Client: The target is the YtzC protein from Bacillales: MATRKSMDDFFQQCEDVIRFAQNEYNEANKQEHYNNDNYTEALNKIEETYNDLTGLAHSANGQQREQLHRMRLQLQQIQNSMILLDQ

The starting binder is this nanobody: EVQLVESGGGLVQPGRSLTLSCAASGFTVSDYIMGWYRQAPGKQRELVAAIRRDIGAYIDSVRGRFTISRDNAKNSIYLQMNSLRPEDTALYYCARTPLPYGSGDKYRYWGQGTQVTVSS

Co-folded model of the target and the binder:
Amino acid sequence: MATRKSMDDFFQQCEDVIRFAQNEYNEANKQEHYNNDNYTEALNKIEETYNDLTGLAHSANGQQREQLHRMRLQLQQIQNSMILLDQ
Amino acid sequence: EVQLVESGGGLVQPGRSLTLSCAASGFTVSDYIMGWYRQAPGKQRELVAAIRRDIGAYIDSVRGRFTISRDNAKNSIYLQMNSLRPEDTALYYCARTPLPYGSGDKYRYWGQGTQVTVSS
Repeated sequence: MATRKSMDDFFQQCEDVIRFAQNEYNEANKQEHYNNDNYTEALNKIEETYNDLTGLAHSANGQQREQLHRMRLQLQQIQNSMILLDQ
Repeated sequence: EVQLVESGGGLVQPGRSLTLSCAASGFTVSDYIMGWYRQAPGKQRELVAAIRRDIGAYIDSVRGRFTISRDNAKNSIYLQMNSLRPEDTALYYCARTPLPYGSGDKYRYWGQGTQVTVSS
């Protein structure tokens, strides 16, 4: 299933999700007036992306698996922060 | 009426394990972020772990040692505490926390707490 082009596209999508989530976390941290719809959307995208990473690991070569591992850790880190925020 | 009832605390030696339970009524635990807080004598209450859906989140001092989980059939959440240290001594509270930034009910609801004491 995963080709080099397909994997590169997926890695870009993961980076976009991480960036989106980091932005929403930062906005929520500042905030008296923050709208939580984007926050919830970011959490949902993280979960979806994490599941997609698991599926792609079977098709990945060694370099791709290393990159998937780093992205999994980044997703877990931001997810942990977002779930704990304002608790 | 929202109610949270903690149980499972006790006196244990360092390095041992305990499992805390929190039975919830008046709401469905899977609909909320649920958390465990603790308060040591003379300190402020601090968040220890939270669960959203099936994903647990932890503060650094307990990561790898504590695991939060949920049982929807029993409408309950749990905190598995391994490798307990004297610093973990505290009154532990189950909480239904507000979702980040104003979603739903803004109030945090607490149980009465269950005491965990880690001492030789």

Consultant: All structures and outcomes here are computed predictions, untested by experiment.

Client: Numbering each chain sequentially, true or false: A57F/R108M in the binder would boost its predicted affinity.

Consultant: False; predicted affinity goes down. The binder's Ala57, in CDR2, nestles against target Asn80, Ile83 and Leu84, while its Arg108, in CDR3, hydrogen-bonds to the backbone of target Gln87. The candidate has no reliable pose. Phenylalanine may crowd the helix, and methionine cannot donate that bond, but their effects cannot be separated.

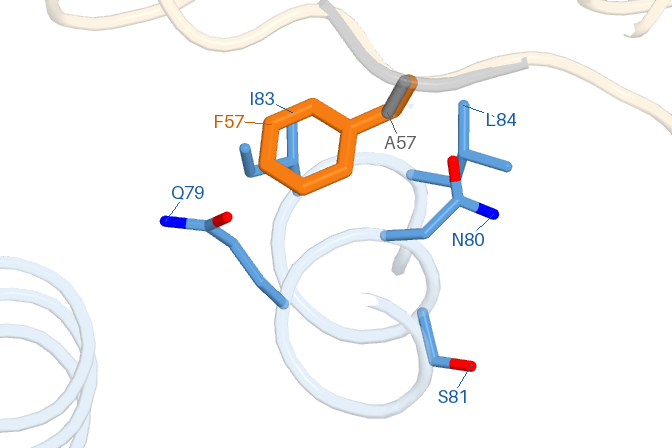
A57F on the parent's pose near target Asn80, Ile83 and Leu84, with the old side chain gray, the new one orange and target residues blue. Only one of the repeated predictions is pictured each time, with dashes for its possible hydrogen bonds; the text goes by what most predictions agree on, which may be fewer bonds.

Client: Is the A50W/I55M candidate expected to gain or lose affinity against the parent sequence?

Consultant: It is expected to lose affinity. In the binder's CDR2, Ala50 grazes target Ile83 and Leu84, and Ile55 rests on target Gln79 and Ile83. The new contacts are uncertain, though tryptophan may need more room than alanine leaves.

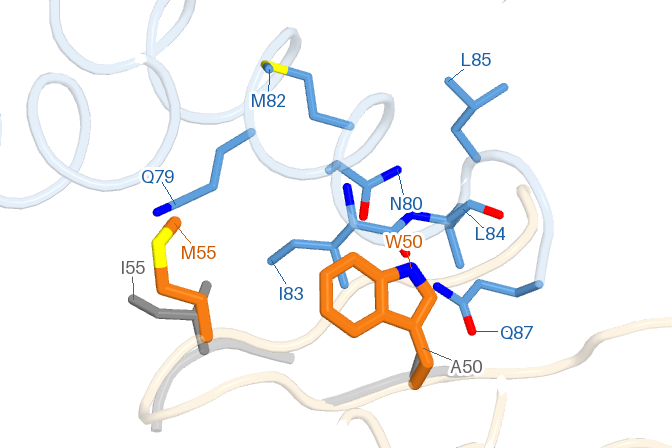
A50W/I55M laid onto the parent's pose, beside target Gln79, Ile83 and Leu84.

Client: What does R53S/I59Y do to modelled binding?

Consultant: It severely impairs modelled binding. Binder Arg53 hydrogen-bonds to target Asn44 and forms a salt bridge with Glu47, whereas binder Ile59 only brushes target Leu84. No dependable pose emerges. Serine is short and uncharged, so losing the salt bridge is a plausible cause.

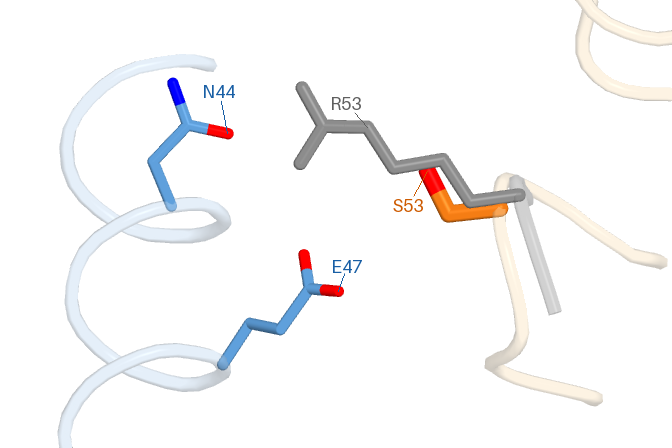
R53S superimposed on the parent's pose, with target Asn44 and Glu47.

Client: True or false: R53K/G56S would raise computed affinity.

Consultant: False; computed affinity falls, and the binder's placement becomes unclear. Lysine keeps the charge of binder Arg53, but may be less able to engage target Asn44 and Glu47 together. Binder Gly56, lightly touching target Asn80, may also allow a CDR2 turn that serine disfavors.

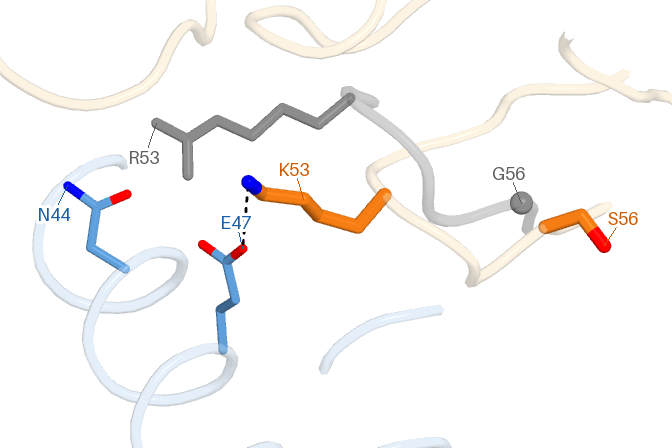
R53K/G56S, shown with target Asn44 and Glu47.

Client: Does A50M/A57T gain or lose predicted affinity?

Consultant: It loses predicted affinity. Both binder alanines face target Ile83 and Leu84, and both replacements are larger. Crowding against that helix is a reasonable guess, with no trustworthy pose to confirm it.

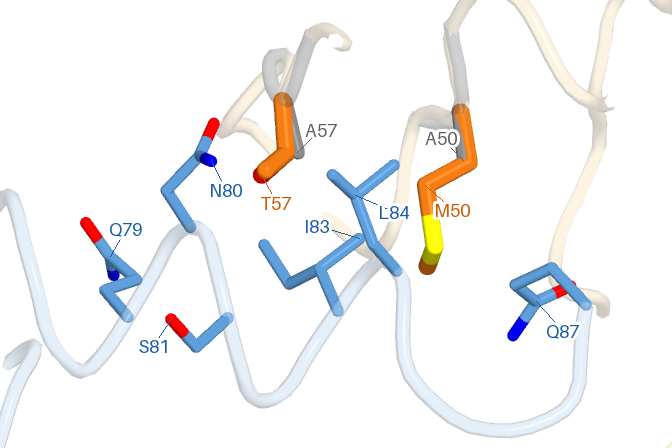
A50M/A57T placed on the parent's pose near target Asn80, Ile83 and Leu84.

Client: Explain what T97H/L99F does to binding in the predictions.

Consultant: It enhances predicted binding, and this candidate becomes the parent sequence. Neither original CDR3 residue has a steady target contact; now His97 grazes target Asp86 and Phe99 grazes target Asn36. The pose shifts, bringing binder framework Tyr37 against target Asp86 and taking binder Pro100 off target Tyr39. The benefit may come from that repositioning more than from either light touch.

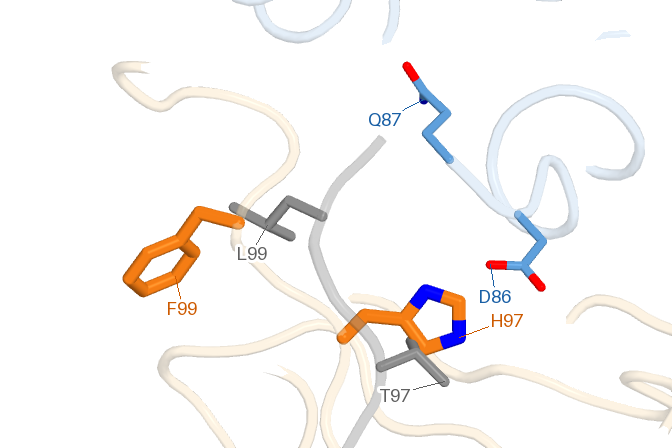
T97H/L99F, shown with target Asp86 and Gln87.

Client: True or false: A57M/Y58Q would improve expected affinity.

Consultant: False; expected affinity drops sharply, leaving no credible pose. Methionine may overfill the space binder Ala57 occupies against target Asn80, Ile83 and Leu84. Binder Tyr58 bonds to target Asn80 through backbone, so that contact alone does not explain a need for tyrosine.

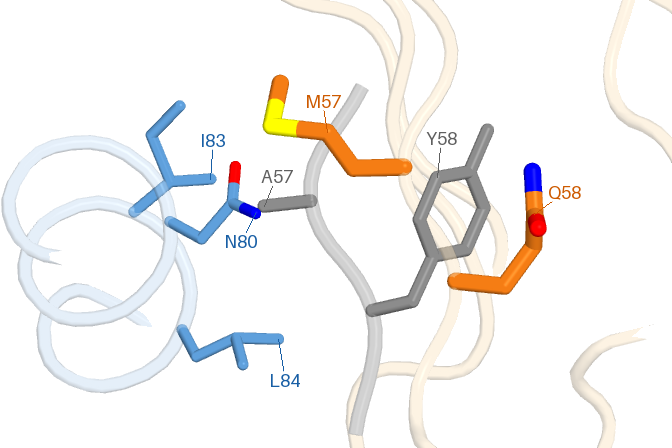
A57M/Y58Q beside target Asn80, Ile83 and Leu84.

Client: Does R52I/A57G gain or lose modelled affinity?

Consultant: It loses a great deal of modelled affinity, and its contacts are unresolved. In the parent sequence, Arg52 lies against target Leu43 and Ile83, hydrogen-bonds to Asn44 and pairs with the charge of Glu47. Isoleucine can supply neither polar interaction, while glycine removes the methyl group that binder Ala57 sets against the target. Either loss could matter.

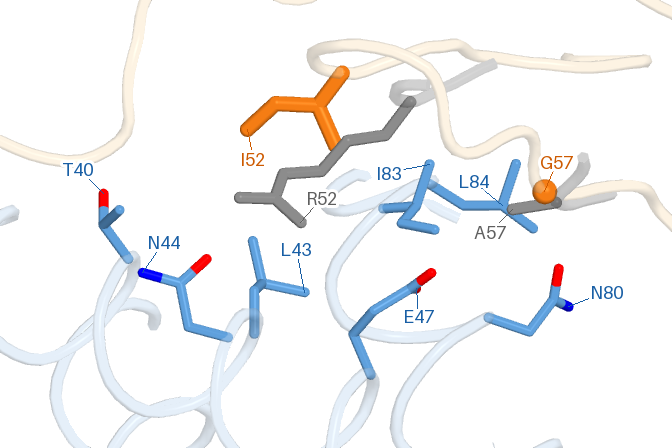
R52I/A57G with target Leu43, Asn44, Glu47 and Ile83.

Client: How does I33N/I55Y affect computed binding?

Consultant: It strengthens computed binding, and both substitutions carry forward. In the binder's CDR1, Ile33 only skims target Ile83, whereas Asn33 hydrogen-bonds to target Asp86. Binder position 55 trades contact with target Gln79 and Ile83 for Glu47, Tyr50 and Gln79, so the broad ring appears to bridge two helical stretches. As the pose shifts, binder Leu47 and Ala50 meet target Gln87, and binder Tyr37 loses its packing and hydrogen bond with target Asp86. Neither substitution can take sole credit.

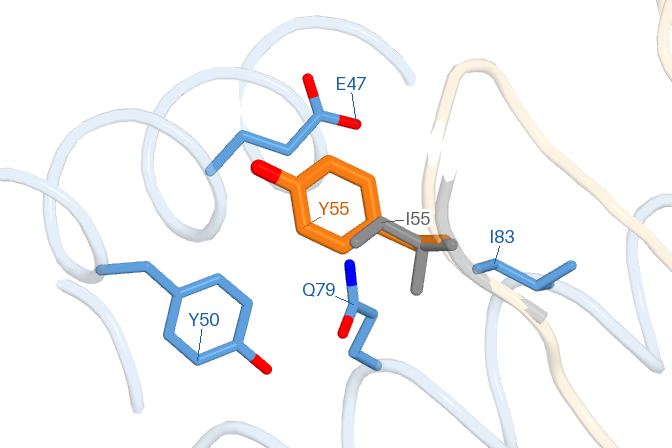
I55Y among target Glu47, Tyr50, Gln79 and Ile83.

Client: True or false: N33G/Y55W/Y58L would boost predicted affinity.

Consultant: False; predicted affinity falls steeply, and the binder cannot be placed with confidence. Glycine removes the binder side chain that bonds to target Asp86, and tryptophan may fit poorly across target Glu47, Tyr50 and Gln79. Leucine could in principle keep the backbone bond with target Asn80.

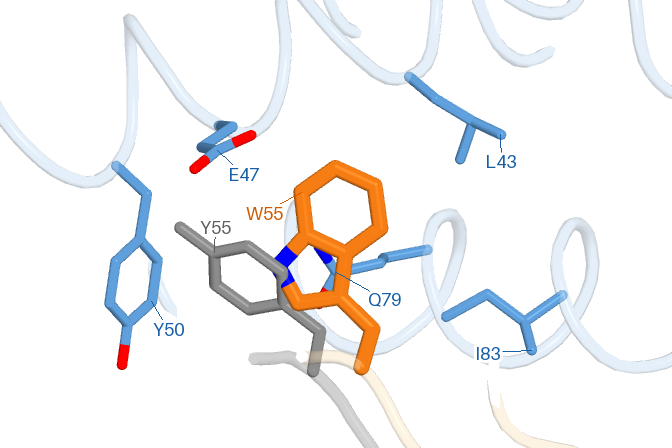
Y55W near target Glu47, Tyr50 and Gln79.

Client: Is A57T/S103T/G104Y expected to gain or lose affinity?

Consultant: A large loss is expected, with no settled pose. In the binder's CDR3, Ser103 lightly touches target Tyr34, Asn36 and Asp86, and Gly104 brushes target Tyr34. Extra bulk could disturb that loop, while branched threonine may again be too large for binder position 57.

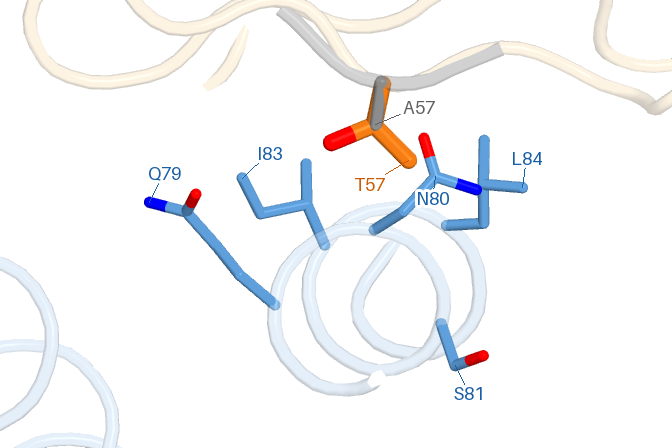
A57T overlaid on the parent's pose beside target Asn80, Ile83 and Leu84.

Client: What does R52K/R53K/Y55R do to modelled binding?

Consultant: It greatly weakens modelled binding, and no clear arrangement emerges. Both original binder arginines engage target Asn44 and Glu47; lysines keep the charge but offer fewer hydrogen-bond donors. The binder also loses its ring against target Tyr50. Positive charge near target Glu47 seems insufficient by itself.

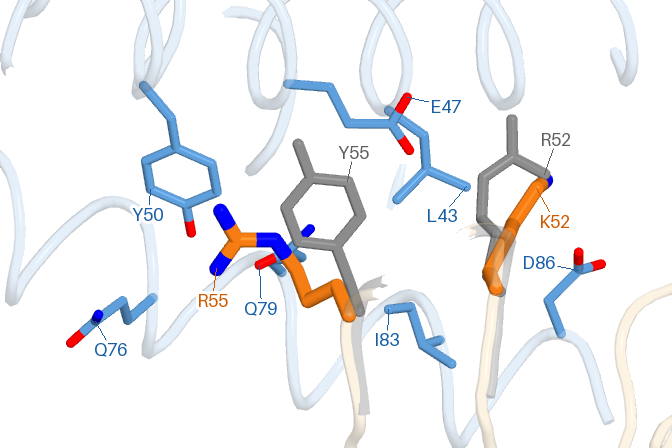
R52K/Y55R on the parent's pose, with target Leu43, Glu47, Tyr50 and Gln79.

Client: True or false: P98S/K106R/Y107K would increase computed affinity.

Consultant: True, computed affinity goes up, and all three join the parent sequence. In CDR3, Pro98 has no steady target contact, but Ser98 hydrogen-bonds to the backbone of target Gln87. The pose shifts, adding hydrogen bonds from binder Tyr37 to target Gln87 and binder Arg63 to target Asn80. Target Gln87 meanwhile loses its packing with binder Ala50 and its backbone bond with binder Arg108. Binder positions 106 and 107 make no lasting contact before or after, though they could contribute through loop shape.

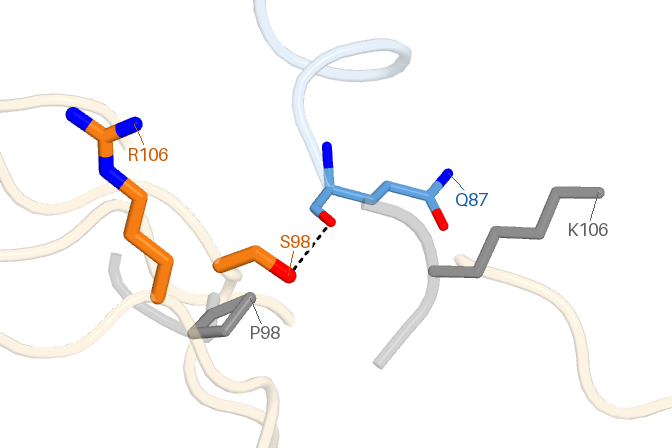
P98S/K106R with target Gln87, the old binder laid onto the new pose.

Client: Does R53Y/H97F gain or lose predicted affinity?

Consultant: It loses predicted affinity heavily, and the pose moves. Binder Tyr53 leans on target Glu47 without arginine's salt bridge or its bond to target Asn44. Binder Phe97 still rests on target Gln87 but lacks the bond that His97 makes to the backbone of target Asp86. Packing apparently cannot replace these polar links.

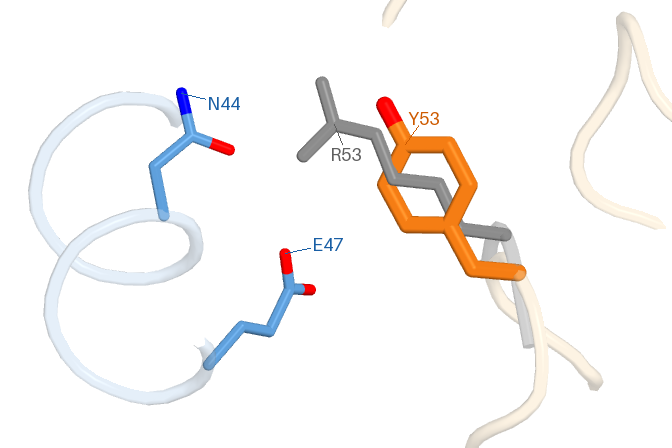
R53Y beside target Asn44 and Glu47.

Client: Explain the expected effect of I51M/Y55R/I59L on binding.

Consultant: Binding is expected to be much weaker, with the pose in doubt. Binder Ile51 has no stable target contact, and binder Ile59 just reaches target Leu84. Removing the binder's Tyr55 ring from target Glu47, Tyr50 and Gln79 is the most direct explanation, although the other substitutions might distort CDR2.

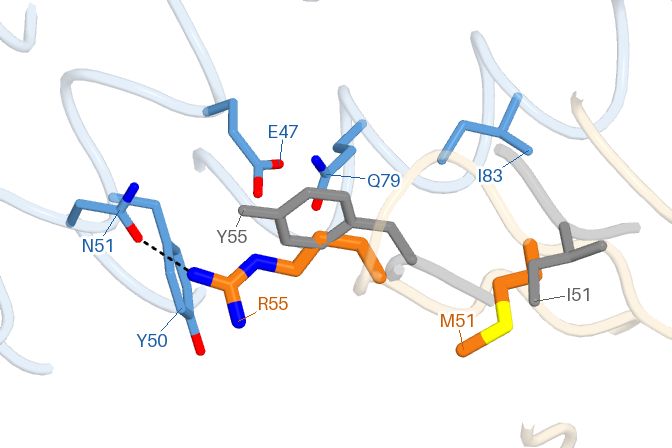
I51M/Y55R, shown with target Glu47, Tyr50 and Gln79.

Client: True or false: Y55N/H97T would raise modelled affinity.

Consultant: False; modelled affinity declines. Binder Asn55 keeps contact with target Gln79 but no longer covers Glu47 or Tyr50. Binder Thr97 loses the bond to target Asp86 and only grazes Gln87, which also loses its bond with binder Tyr37. The smaller side chains seem to lack the necessary reach.

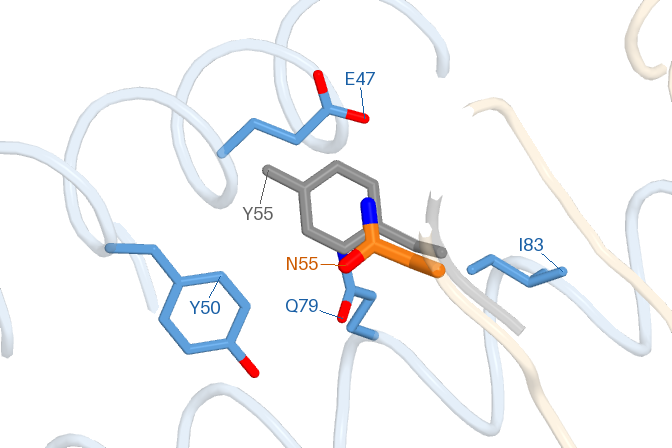
Y55N near target Glu47, Tyr50 and Gln79.

Client: Does Y58S/H97N gain or lose computed affinity?

Consultant: It suffers a large computed loss. Binder Ser58 lacks the backbone bond with target Asn80 and merely brushes Leu84, while binder Asn97 only skims target Asp86 and Gln87. In the shifted pose, binder Tyr37 switches from target Gln87 to Asp86 and binder Ala50 meets target Leu84, but binder Leu47 leaves target Gln87 and binder Arg52 loses its bond to target Asn44. The disruption thus appears to spread across the interface.

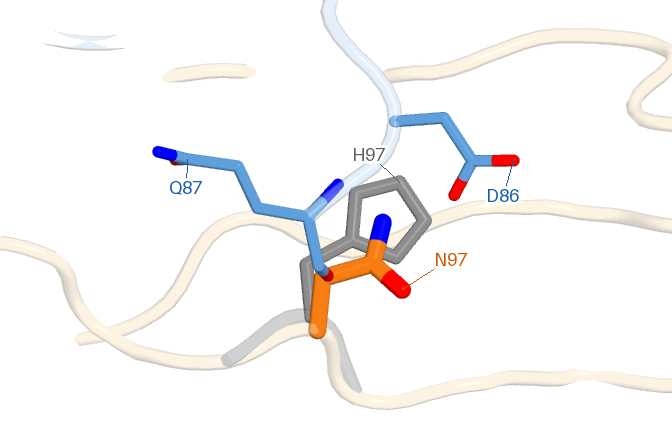
H97N near target Asp86 and Gln87, with the old binder superimposed on the new pose.

Client: What does R52I/S98Y do to predicted binding?

Consultant: It badly impairs predicted binding, and the new contacts cannot be assigned. Isoleucine cannot reproduce binder Arg52's links to target Asn44 and Glu47. Tyrosine has a hydroxyl like binder Ser98, but probably holds it too far out to bond with the backbone of target Gln87.

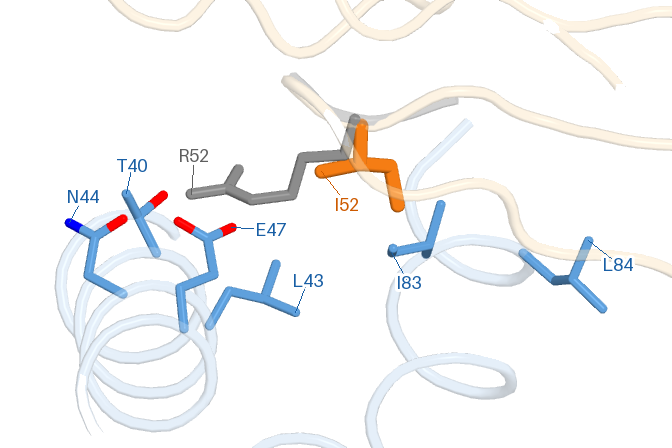
R52I laid onto the parent's pose near target Leu43, Asn44, Glu47 and Ile83.

Client: True or false: A50W/Y55S/A57W would boost expected affinity.

Consultant: False; expected affinity plunges, without a convincing pose. Two tryptophans replace binder alanines facing target Ile83 and Leu84, while serine replaces the ring spanning target Glu47, Tyr50 and Gln79. This likely adds bulk where space is tight and removes it where it is useful.

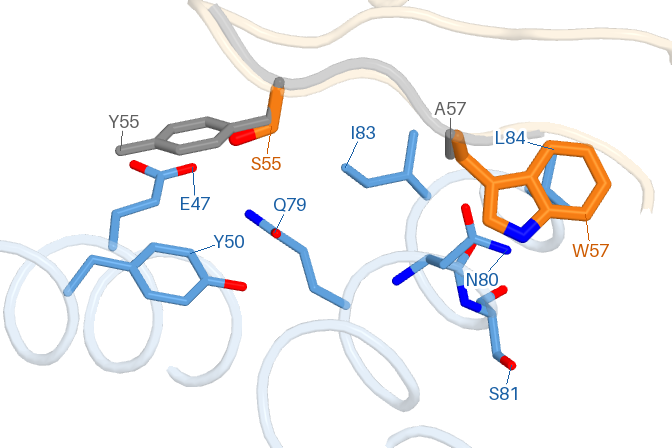
Y55S/A57W on the parent's pose, with target Glu47, Tyr50, Asn80 and Leu84.

Client: Which candidate is best overall?

Consultant: The one carrying I33N/I55Y/T97H/P98S/L99F/K106R/Y107K. It is predicted to bind far better than the start, with moderate confidence in its interface: EVQLVESGGGLVQPGRSLTLSCAASGFTVSDYNMGWYRQAPGKQRELVAAIRRDYGAYIDSVRGRFTISRDNAKNSIYLQMNSLRPEDTALYYCARHSFPYGSGDRKRYWGQGTQVTVSS

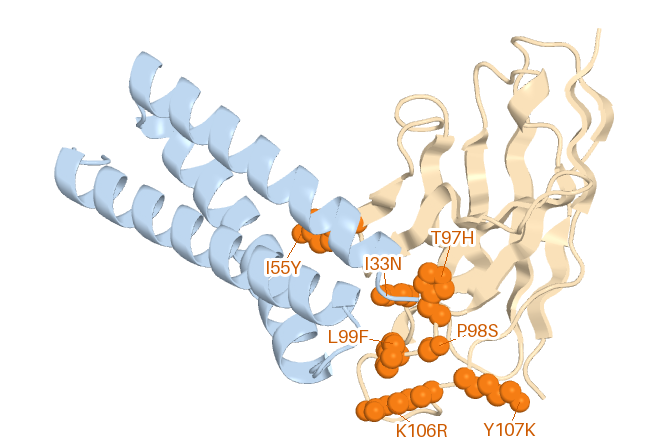
The whole final complex, with the target pale blue, the binder pale orange and side chains that differ from the start as orange spheres.

Client: What does this target want from a binder?

Consultant: Along the target's helices, the predictions favor arginines at binder positions 52 and 53, both engaging target Asn44 and Glu47, and tyrosine at binder position 55 across target Glu47, Tyr50 and Gln79. Alanine suits binder positions 50 and 57, facing target Ile83 and Leu84. Binder Tyr58, through a backbone bond, and Arg63 hold target Asn80.

At the target's tail, they favor hydrogen-bonding partners: binder Asn33 and His97 for target Asp86, and binder Tyr37, Ser98 and Arg108 for target Gln87. Binder Leu47 adds packing against target Leu84 and Gln87.

They disfavor candidates that enlarge the two alanines, replace either CDR2 arginine even with lysine, or give up the binder's Tyr55, Tyr58 or His97. Because every candidate combines substitutions, each single-position preference remains an inference.